# Meeting a greasy strand between charged helices: an antibody Fv against the anti-sigma F factor antagonist

The target was the anti-sigma F factor antagonist from Eubacteriales, which in spore-forming bacteria helps release the sporulation factor sigma F from its inhibitor. The site poses a mixed chemical problem. A strand carrying F5, V7 and I8 offers greasy surface, but charge surrounds it: K34 on one helix, E105 and E109 on the C-terminal helix, and K10 in the loop after the strand. A binder has to bury the apolar part without stranding the charges.

Target sequence: MDISFDVIGKNMIITMEKELDHHNAEIVRNAADKYIYTNKITNIIFDFKKTIFMDSSGIGVILGRYKMVSTLGGKISVVNVRPEVERILLLSGLYKLIKKYESLEEALENENV

Starting design, heavy chain then light chain: VH: QVQLVQSGAELKKPGSSVKVSCKASGYPRKFYSFNWVKQAPGQGLEWIGRIYHRLGDIHYNQDFKDKATLTVDKSTNTAYMELSSLRSEDTAVYYCARRYIGTDEDWGQGTLVTVSS VL: DIQMTQSPSTLSASVGDRVTITCKASENVFSNFSWYQQKPGKAPKLLIYGASKLQTGVPSRFSGSGSGTDFTLTISSLQPDDFATYYCGQYFGDSLTFGQGTKVEVK

The predicted pose of the binder on its target:
């Protein structure tokens, strides 16, 4: 079971599976960067509803995409964060840079794409 | 009970235009798209484009960007597709489909457009 | 443009048979992939989305597998209601492309 990528306005919604590790981080990078470079998106929303694990590669891909979209005035958001991933995001300091929402619909309303 | 109801069959002359409607009801989500699909007689499915109900963003299949115009009326929850400069090869059944982030997808009953002199 | 190549074009089968249909994408579409069923005179019906996830109300004899470029629809034991045309589709990013279709007909 793999990752899916949807575009709504200037938002890319990345529906993650069980893990965000070094392999899946490369997949996210390849799919997202094409759309950022062509200005098709400026925001990324990670949907972690199925995600129970994240390592330093996952933190790195989120941070890297944050730096890229920030130069375009865009944002990174996360939704449906489970306790396992919540702890990792909190401890990594990523919440200083990214925004958590409780649902995809909430994120889309607040990102005003 | 989710429904997409399309307007009725159209018989048109070459060079004219047609506007097909697709009215949605019963769907609880806000952020979905209307997708339009062409199926010529005896042929497969060909995506025309999509319009997001709430956002209004439109993505066209390049092959249809000069043929089709997509709009939405948010107050009636109705999507429209207008086909211009009709030709015989535009004869087809046209479907609308409603889709939310790859999890739900409902299809209208189809609208037959016949272009004949 | 992402092209979807579906095979076979036509498949003859009997009730109870295991049926396999394949679809190949010209580019990586990840898990942004669906299978559809269409009967004559009817709109297409979504069977599987996300490459392997069954749509609500679809019988469990239908299954999907694959990711990236190579995808498979399997009907574990064909039923009379399953004689139809099947389409694959990709929905990666901002586009949507369908395969040419596979007609499953009575042997």
């Amino acid at each position: 079971m793999d990752i899916s990528f949807d575009v709504i306005g200037k938002n890319m919604i990345i529906t993650m599976e069980k893990e965000l590790d070094h392999h899946n981080a490369e997949i996210v990078r390849n799919a997202a960067d094409k759309y950022i470079y062509t200005n098709k998106i400026t925001n990324i929303i990670f949907d972690f509803k199925k995600t129970i694990f994240m390592d330093s590669s996952g933190i790195g891909v989120i941070l890297g995409r944050y730096k890229m979209v920030s130069t375009l005035g865009g944002k990174i958001s996360v939704v449906n964060v489970r306790p396992e991933v919540e702890r990792i995001l909190l401890l990594s300091g990523l919440y200083k840079l990214i925004k958590k929402y409780e649902s995809l619909e909430e994120a889309l309303e607040n990102e005003n794409v | 009970q989710v429904q997409l109801v399309q307007s009725g069959a159209e018989l048109k002359k070459p060079g004219s235009s047609v506007k097909v409607s697709c009215k949605a009801s019963g769907y609880p989500r806000k952020f979905y798209s209307f997708n339009w699909v062409k199926q010529a007689p005896g042929q497969g499915l060909e995506w025309i484009g999509r319009i997001y109900h709430r956002l209004g963003d439109i993505h066209y299949n390049q092959d249809f960007k000069d043929k089709a115009t997509l709009t939405v009326d948010k107050s009636t929850n109705t999507a429209y597709m207008e086909l211009s400069s009709l030709r015989s090869e535009d004869t087809a059944v046209y479907y609308c489909a409603r889709r939310y982030i790859g999890t739900d997808e409902d299809w209208g009953q189809g609208t037959l457009v016949t272009v004949s002199s | 443009d992402i092209q979807m190549t579906q095979s076979p074009s036509t498949l003859s089968a009997s009730v109870g048979d295991r049926v396999t249909i394949t679809c190949k994408a010209s580019e990586n579409v990840f898990s942004n992939f669906s299978w559809y069923q269409q009967k004559p005179g009817k709109a297409p019906k979504l069977l599987i989305y996300g490459a392997s996830k069954l749509q609500t109300g679809v019988p469990s004899r239908f299954s999907g597998s694959g990711s990236g470029t190579d995808f498979t629809l399997t009907i574990s034991s064909l039923q009379p209601d399953d004689f139809a045309t099947y389409y694959c589709g990709q929905y990666f990013g901002d586009s949507l492309t369908f395969g040419q279709g596979t007609k499953v007909e009575v042997k």

Residues are numbered sequentially along each chain. All structures were computed, and binding was judged from those models, not measured.

In the starting model, the heavy chain covered the C-terminal helix and the G9 loop, with R29 and K30 forming salt bridges to target E105 and E109. The light chain covered the F5 strand and the helix bearing Y35, largely through F30, N32 and F92.

## The G9 loop and the C-terminal helix

The first step paired heavy-chain D57E in CDR-H2 with light-chain G50A in CDR-L2. With both in place, the binder was predicted to bind the target about as well as before, so the parent sequence stood. D57 had touched target G9 and hydrogen-bonded to its backbone; E57 kept the touch but lost the bond. A50 only grazed target D2. Elsewhere, heavy-chain R54 gained a salt bridge to E109 while R99 lost one to D6. Keeping the acidic charge at 57 may explain why so little changed.

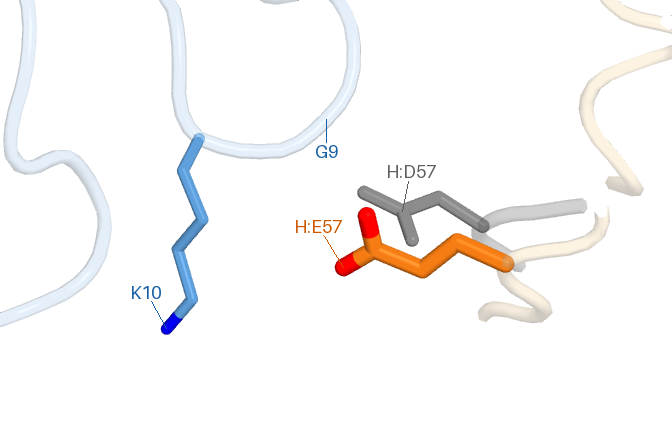
Heavy-chain D57E beside target G9 and K10, with the old side chain in gray, the new one in orange and the target's residues in blue. Here and below, any dashes link polar atoms that lie close in one sampled model; the discussion ignores those that don't recur across predictions.

The next step was heavy-chain F31Y, in CDR-H1. Once it was introduced, the binder became neither tighter nor weaker by prediction, and the parent sequence was kept. F31 had rested against target E105, L108 and E109; Y31 held the first two and lost the third. R54 again picked up a salt bridge to E109, while the light chain lost two small contacts. The retained aromatic ring probably preserved most of what F31 did.

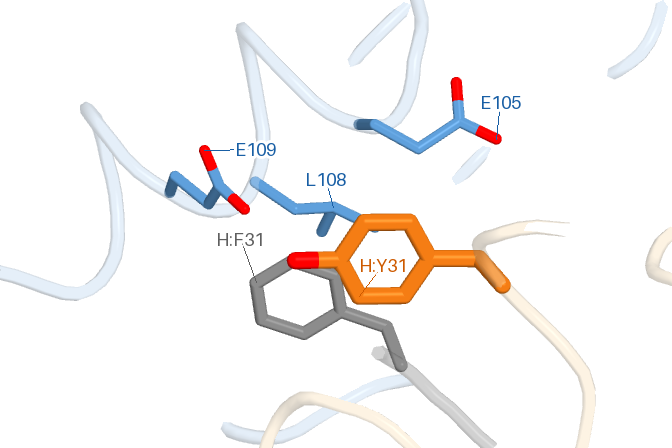
Heavy-chain F31Y beside target E105, L108 and E109.

Light-chain S52G, in CDR-L2, followed. Carrying it, the binder was predicted to be unchanged in binding relative to the parent sequence, which stayed in place. Neither S52 nor G52 had a steady contact with the target, so there was probably little side-chain interaction to lose.

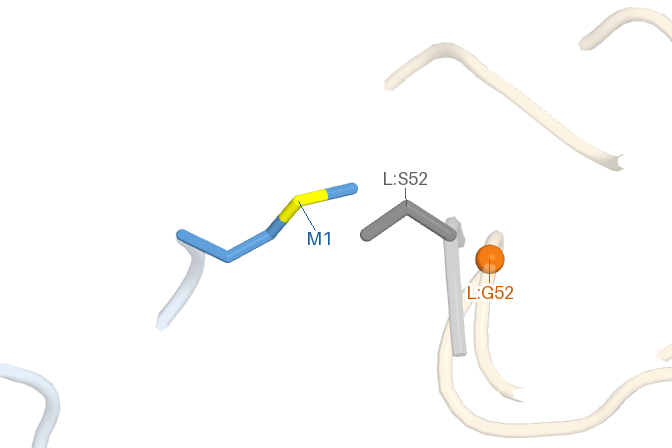
Light-chain S52G, with target M1 nearby.

Heavy-chain Y100V came next, in CDR-H3. The prediction was no change in binding, and the parent sequence was retained. Y100 had only brushed target L104 and E105, and V100 made no steady contact. Small shifts elsewhere ran both ways: L55 reached L108, while I101 lost I8. A side chain so lightly engaged was probably contributing little.

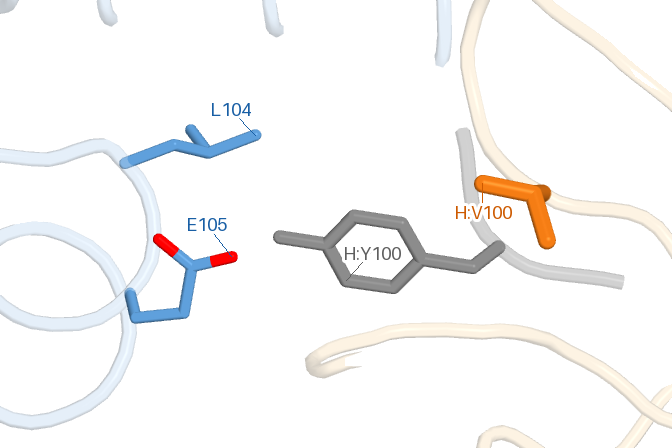
Heavy-chain Y100V beside target L104 and E105.

## The F5 strand and its flanks

This step joined two light-chain changes, N32W in CDR-L1 and G93L in CDR-L3. With N32W/G93L, the predicted affinity for the target fell by a large margin, and both changes were dropped. N32 had touched target S4 and F5, its side chain hydrogen-bonding to the F5 backbone, and G93 had paired backbone to backbone with F5. The model could not place either replacement reliably, so it shows no new contacts to interpret. Tryptophan's bulk in place of a small polar residue is a plausible cause, but the pair was not separated here.

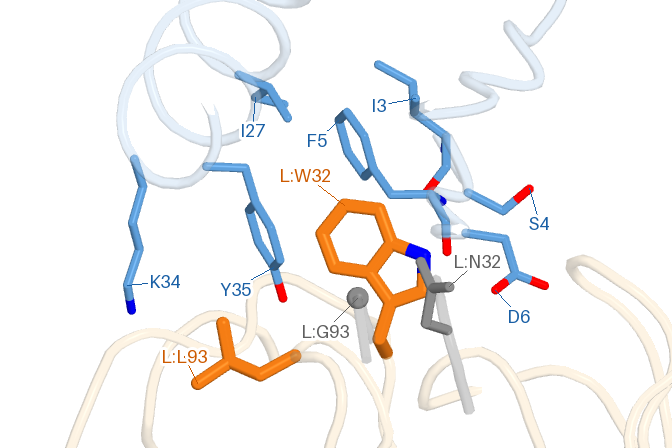
Light-chain N32W and G93L beside target I3, S4, F5, D6, I27, K34 and Y35.

Attention then returned to CDR-H3 with heavy-chain Y100Q/G102S. The binder was predicted to bind the target just as well as the parent sequence, which was not replaced. Q100 lost the faint contacts of Y100, while S102 touched target T15, where G102 had touched nothing. The salt bridge to E109 passed from K30 to R54. One basic residue standing in for another may have helped keep the balance.

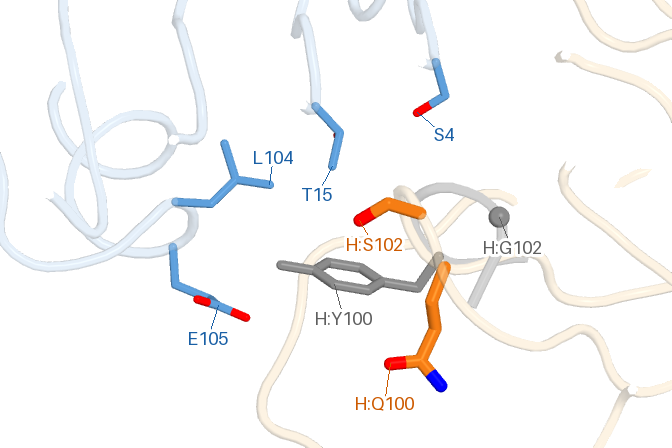
Heavy-chain Y100Q and G102S beside target S4, T15, L104 and E105.

The following step combined heavy-chain Y52D in CDR-H2 with light-chain D94N in CDR-L3. Once they were introduced, the binder became a tighter one by prediction, and both changes were carried forward. Y52 had lain on target I8 and bonded to the V7 backbone; D52 kept I8 and bonded to the G9 backbone instead. D94 had held Y35 and formed a salt bridge to K40; N94 gave these up for contact with N39. Nearby, D57 gained a salt bridge to K10 and R54 one to E109, while R99 lost its bridge to D6. Extra acidity near basic K10 may have helped, but the separate contributions are unknown.

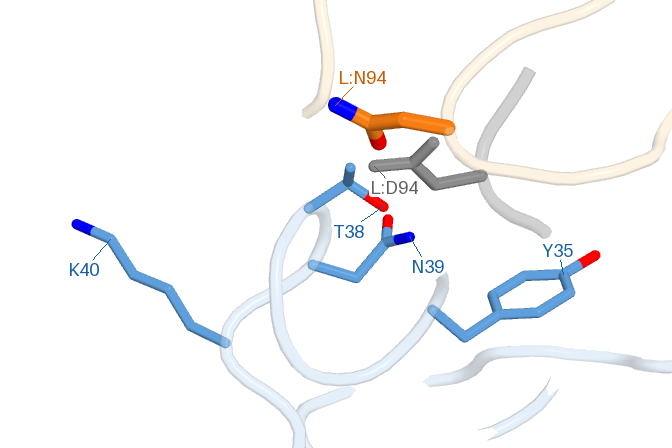
Light-chain D94N beside target Y35, T38, N39 and K40.

## The C-terminal helix and the light-chain aromatics

On this new parent sequence, heavy-chain F31L was tried with light-chain G50F. Carrying both, the binder was predicted to be badly impaired in binding, and neither was kept. L31 still met target L108 and now touched I8, but it lost E109. F50 leaned on S4, where G50 had only grazed D2. Two salt bridges also vanished, K30 to E109 and D57 to K10. Loss of the ring at 31 or added bulk at 50 could be responsible; the pair cannot say which.

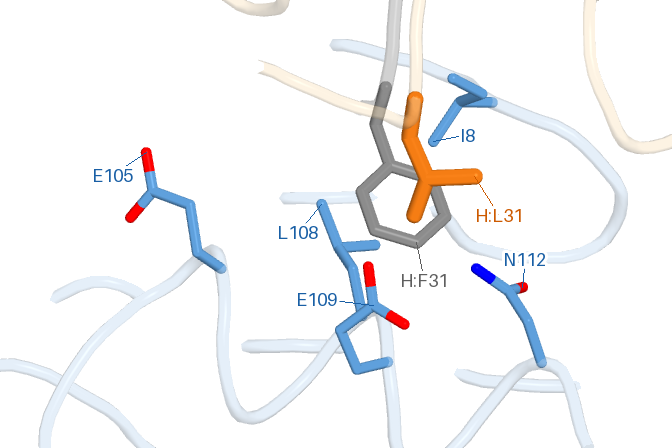
Heavy-chain F31L beside target I8, E105, L108, E109 and N112.

Light-chain F30Y/F92Y then altered two aromatic residues together, one in CDR-L1 and one in CDR-L3. The prediction was a worse binder, and the parent sequence stayed. Y30 kept target F5, I27 and A31 but lost M1 and I3. Y92 kept F5 and Y35, and its side chain added a hydrogen bond to the A31 backbone. Light-chain S31 also lost its backbone pairing with I3. The added polar hydroxyls may have suited this mostly apolar patch poorly, though the two were not tested apart.

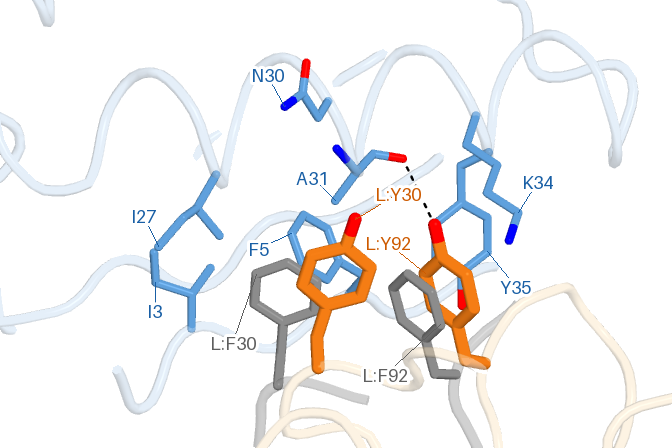
Light-chain F30Y and F92Y beside target I3, F5, I27, N30, A31, K34 and Y35.

Heavy-chain F31Y returned, this time with light-chain G50A. With this pair, the predicted affinity stayed where it was, and neither change was adopted. Y31 kept the contacts of F31 with target L108 and E109 and added a hydrogen bond to E109, while R54 lost its salt bridge to that same residue. A50 made no steady contact. The new polar contact may have offset the lost charge pairing.

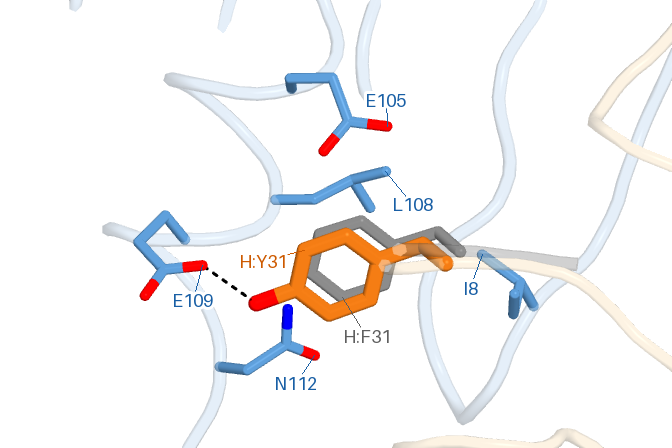
Heavy-chain F31Y beside target I8, E105, L108, E109 and N112.

Next came heavy-chain L55G in CDR-H2 with light-chain S31A in CDR-L1. The binder was predicted to bind the target the same, and the parent sequence was retained. G55 lost L55's contacts with target I8, G9 and N112, and the neighboring D52 and R54 lost theirs too. A31 kept its touch on D2 and its backbone pairing with I3, but not the side-chain hydrogen bonds to D2 and the M1 backbone. Heavy-chain H59 gained contact with N39. So many losses at no predicted cost are not explained by the contacts.

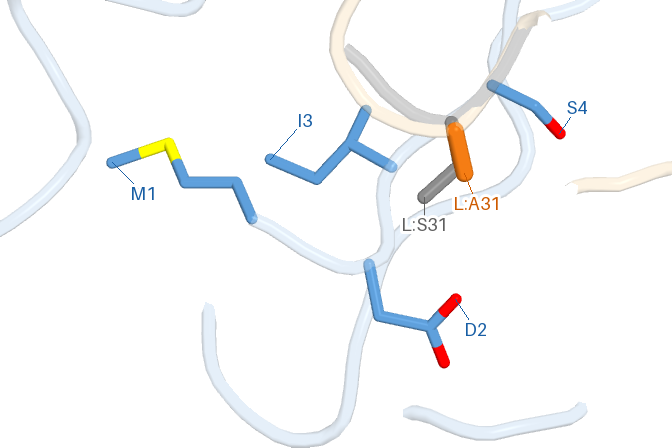
Light-chain S31A beside target M1, D2, I3 and S4.

## The Y35 face and the G9 loop

Light-chain G93L was now tried alone, with N32 intact. Once introduced, it made the binder a tighter one by prediction, and it joined the parent sequence. The backbone of G93 had hydrogen-bonded to target Y35. L93 instead paired backbone to backbone with F5, and it lay against F5, V7 and Y35. N32 gained a hydrogen bond to D6, while light-chain E27 lost its salt bridge to K34. An apolar side chain probably suits this greasy surface better than glycine, which has none to offer.

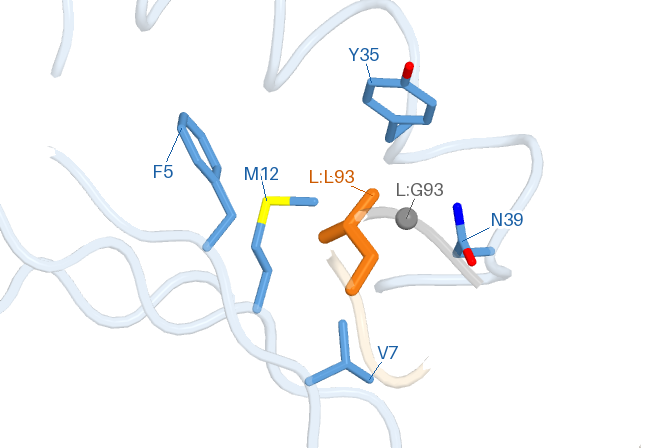
Light-chain G93L beside target F5, V7, M12, Y35 and N39.

The next pair was heavy-chain D57Y and light-chain F92V. Carrying both, the binder was predicted to be improved in binding over the parent sequence, and both were carried forward. Y57 gave up the salt bridge to target K10 but touched both K10 and G9. V92 kept Y35 and lost F5. On the heavy chain, R29 regained its salt bridge to E105, and F31 and Y100 reached I8, though D52 lost that contact. Tyrosine's larger surface at 57 may have compensated for the lost charge, but the gain cannot be assigned to either change.

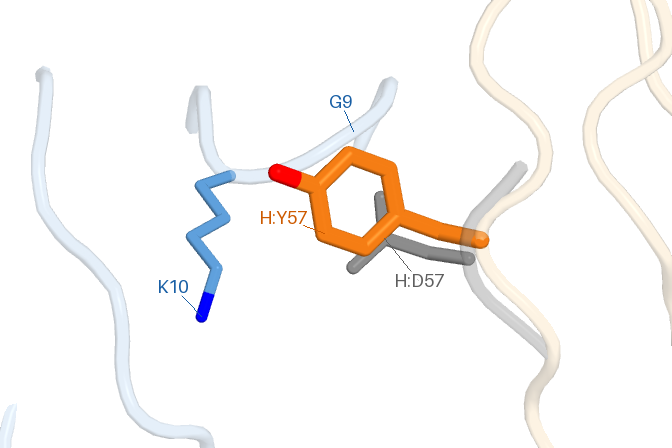
Heavy-chain D57Y beside target G9 and K10.

## The acidic edge: E105 and E109

Heavy-chain R29S, in CDR-H1, tested one charge on its own. The prediction was no change in binding, so R29 stayed. Its salt bridge to target E105 disappeared, leaving S29 with a glancing contact, and light-chain N32 lost its touch on F5. This bridge probably adds little by itself, perhaps because pairing charges also means stripping them of water.

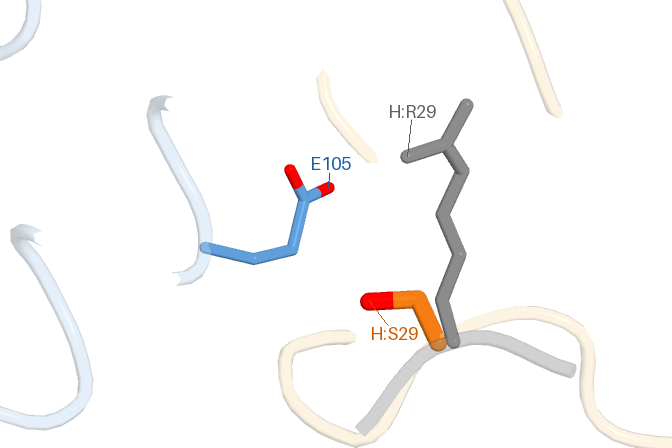
Heavy-chain R29S beside target E105.

Heavy-chain K30W, next door, was then tried. With it, the predicted affinity stayed where it was, and K30 was kept. The salt bridge to target E109 was lost, and W30 only skimmed E105. The charge at 30 also seems dispensable on its own, while the larger aromatic side chain found little to hold.

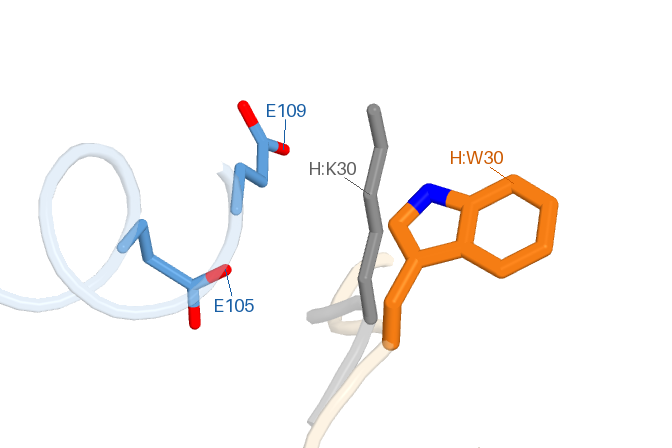
Heavy-chain K30W beside target E105 and E109.

## What this target wants from a binder

The best design overall was the parent sequence left after these steps, carrying heavy-chain Y52D/D57Y and light-chain F92V/G93L/D94N. It was predicted to bind far better than the starting design, with a confidently modelled interface.

Final design, heavy chain then light chain: VH: QVQLVQSGAELKKPGSSVKVSCKASGYPRKFYSFNWVKQAPGQGLEWIGRIDHRLGYIHYNQDFKDKATLTVDKSTNTAYMELSSLRSEDTAVYYCARRYIGTDEDWGQGTLVTVSS VL: DIQMTQSPSTLSASVGDRVTITCKASENVFSNFSWYQQKPGKAPKLLIYGASKLQTGVPSRFSGSGSGTDFTLTISSLQPDDFATYYCGQYVLNSLTFGQGTKVEVK

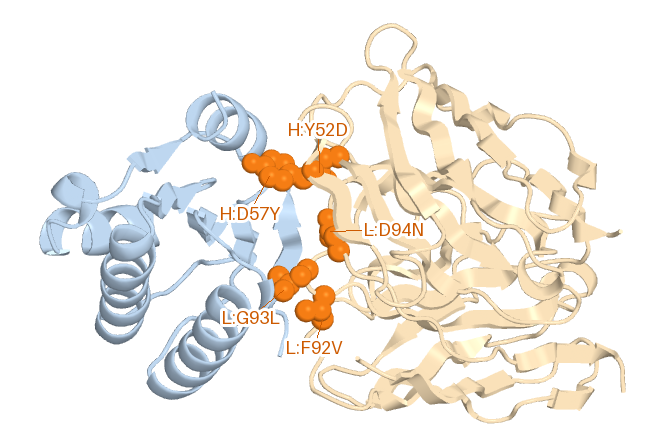
The whole final complex, with the target in pale blue, the binder in pale orange and the side chains that differ from the start as orange spheres.

The predictions favor an apolar side chain at light-chain 93, facing target F5, V7 and Y35. Leucine there is the clearest lesson, because it gained on its own once N32 was left intact. N32 is best kept small and polar, since it bonds to the F5 backbone; tryptophan there is a risk, although it was tried only alongside G93L.

At light-chain 30 and 92, apolar side chains look safer than tyrosine. Phenylalanine at 30 spans much of the greasy patch, and valine at 92 was accepted within an improved pair.

On the heavy chain, aspartate at 52 and tyrosine at 57 suit the G9 and K10 loop in the final model, though each arrived with a partner and its own share is unproven. Position 31 accepted either phenylalanine or tyrosine against L108 and E109. Leucine there is best avoided, as is phenylalanine at light-chain 50, until the two are tested apart.

Basic residues at heavy-chain 29, 30 and 54 match the acidic edge, but losing the bridge at 29 or 30 alone carried no predicted penalty. Heavy-chain 100 was similarly tolerant. The predictions therefore favor securing the apolar contacts around F5 and Y35 first, and treating the outer salt bridges as support.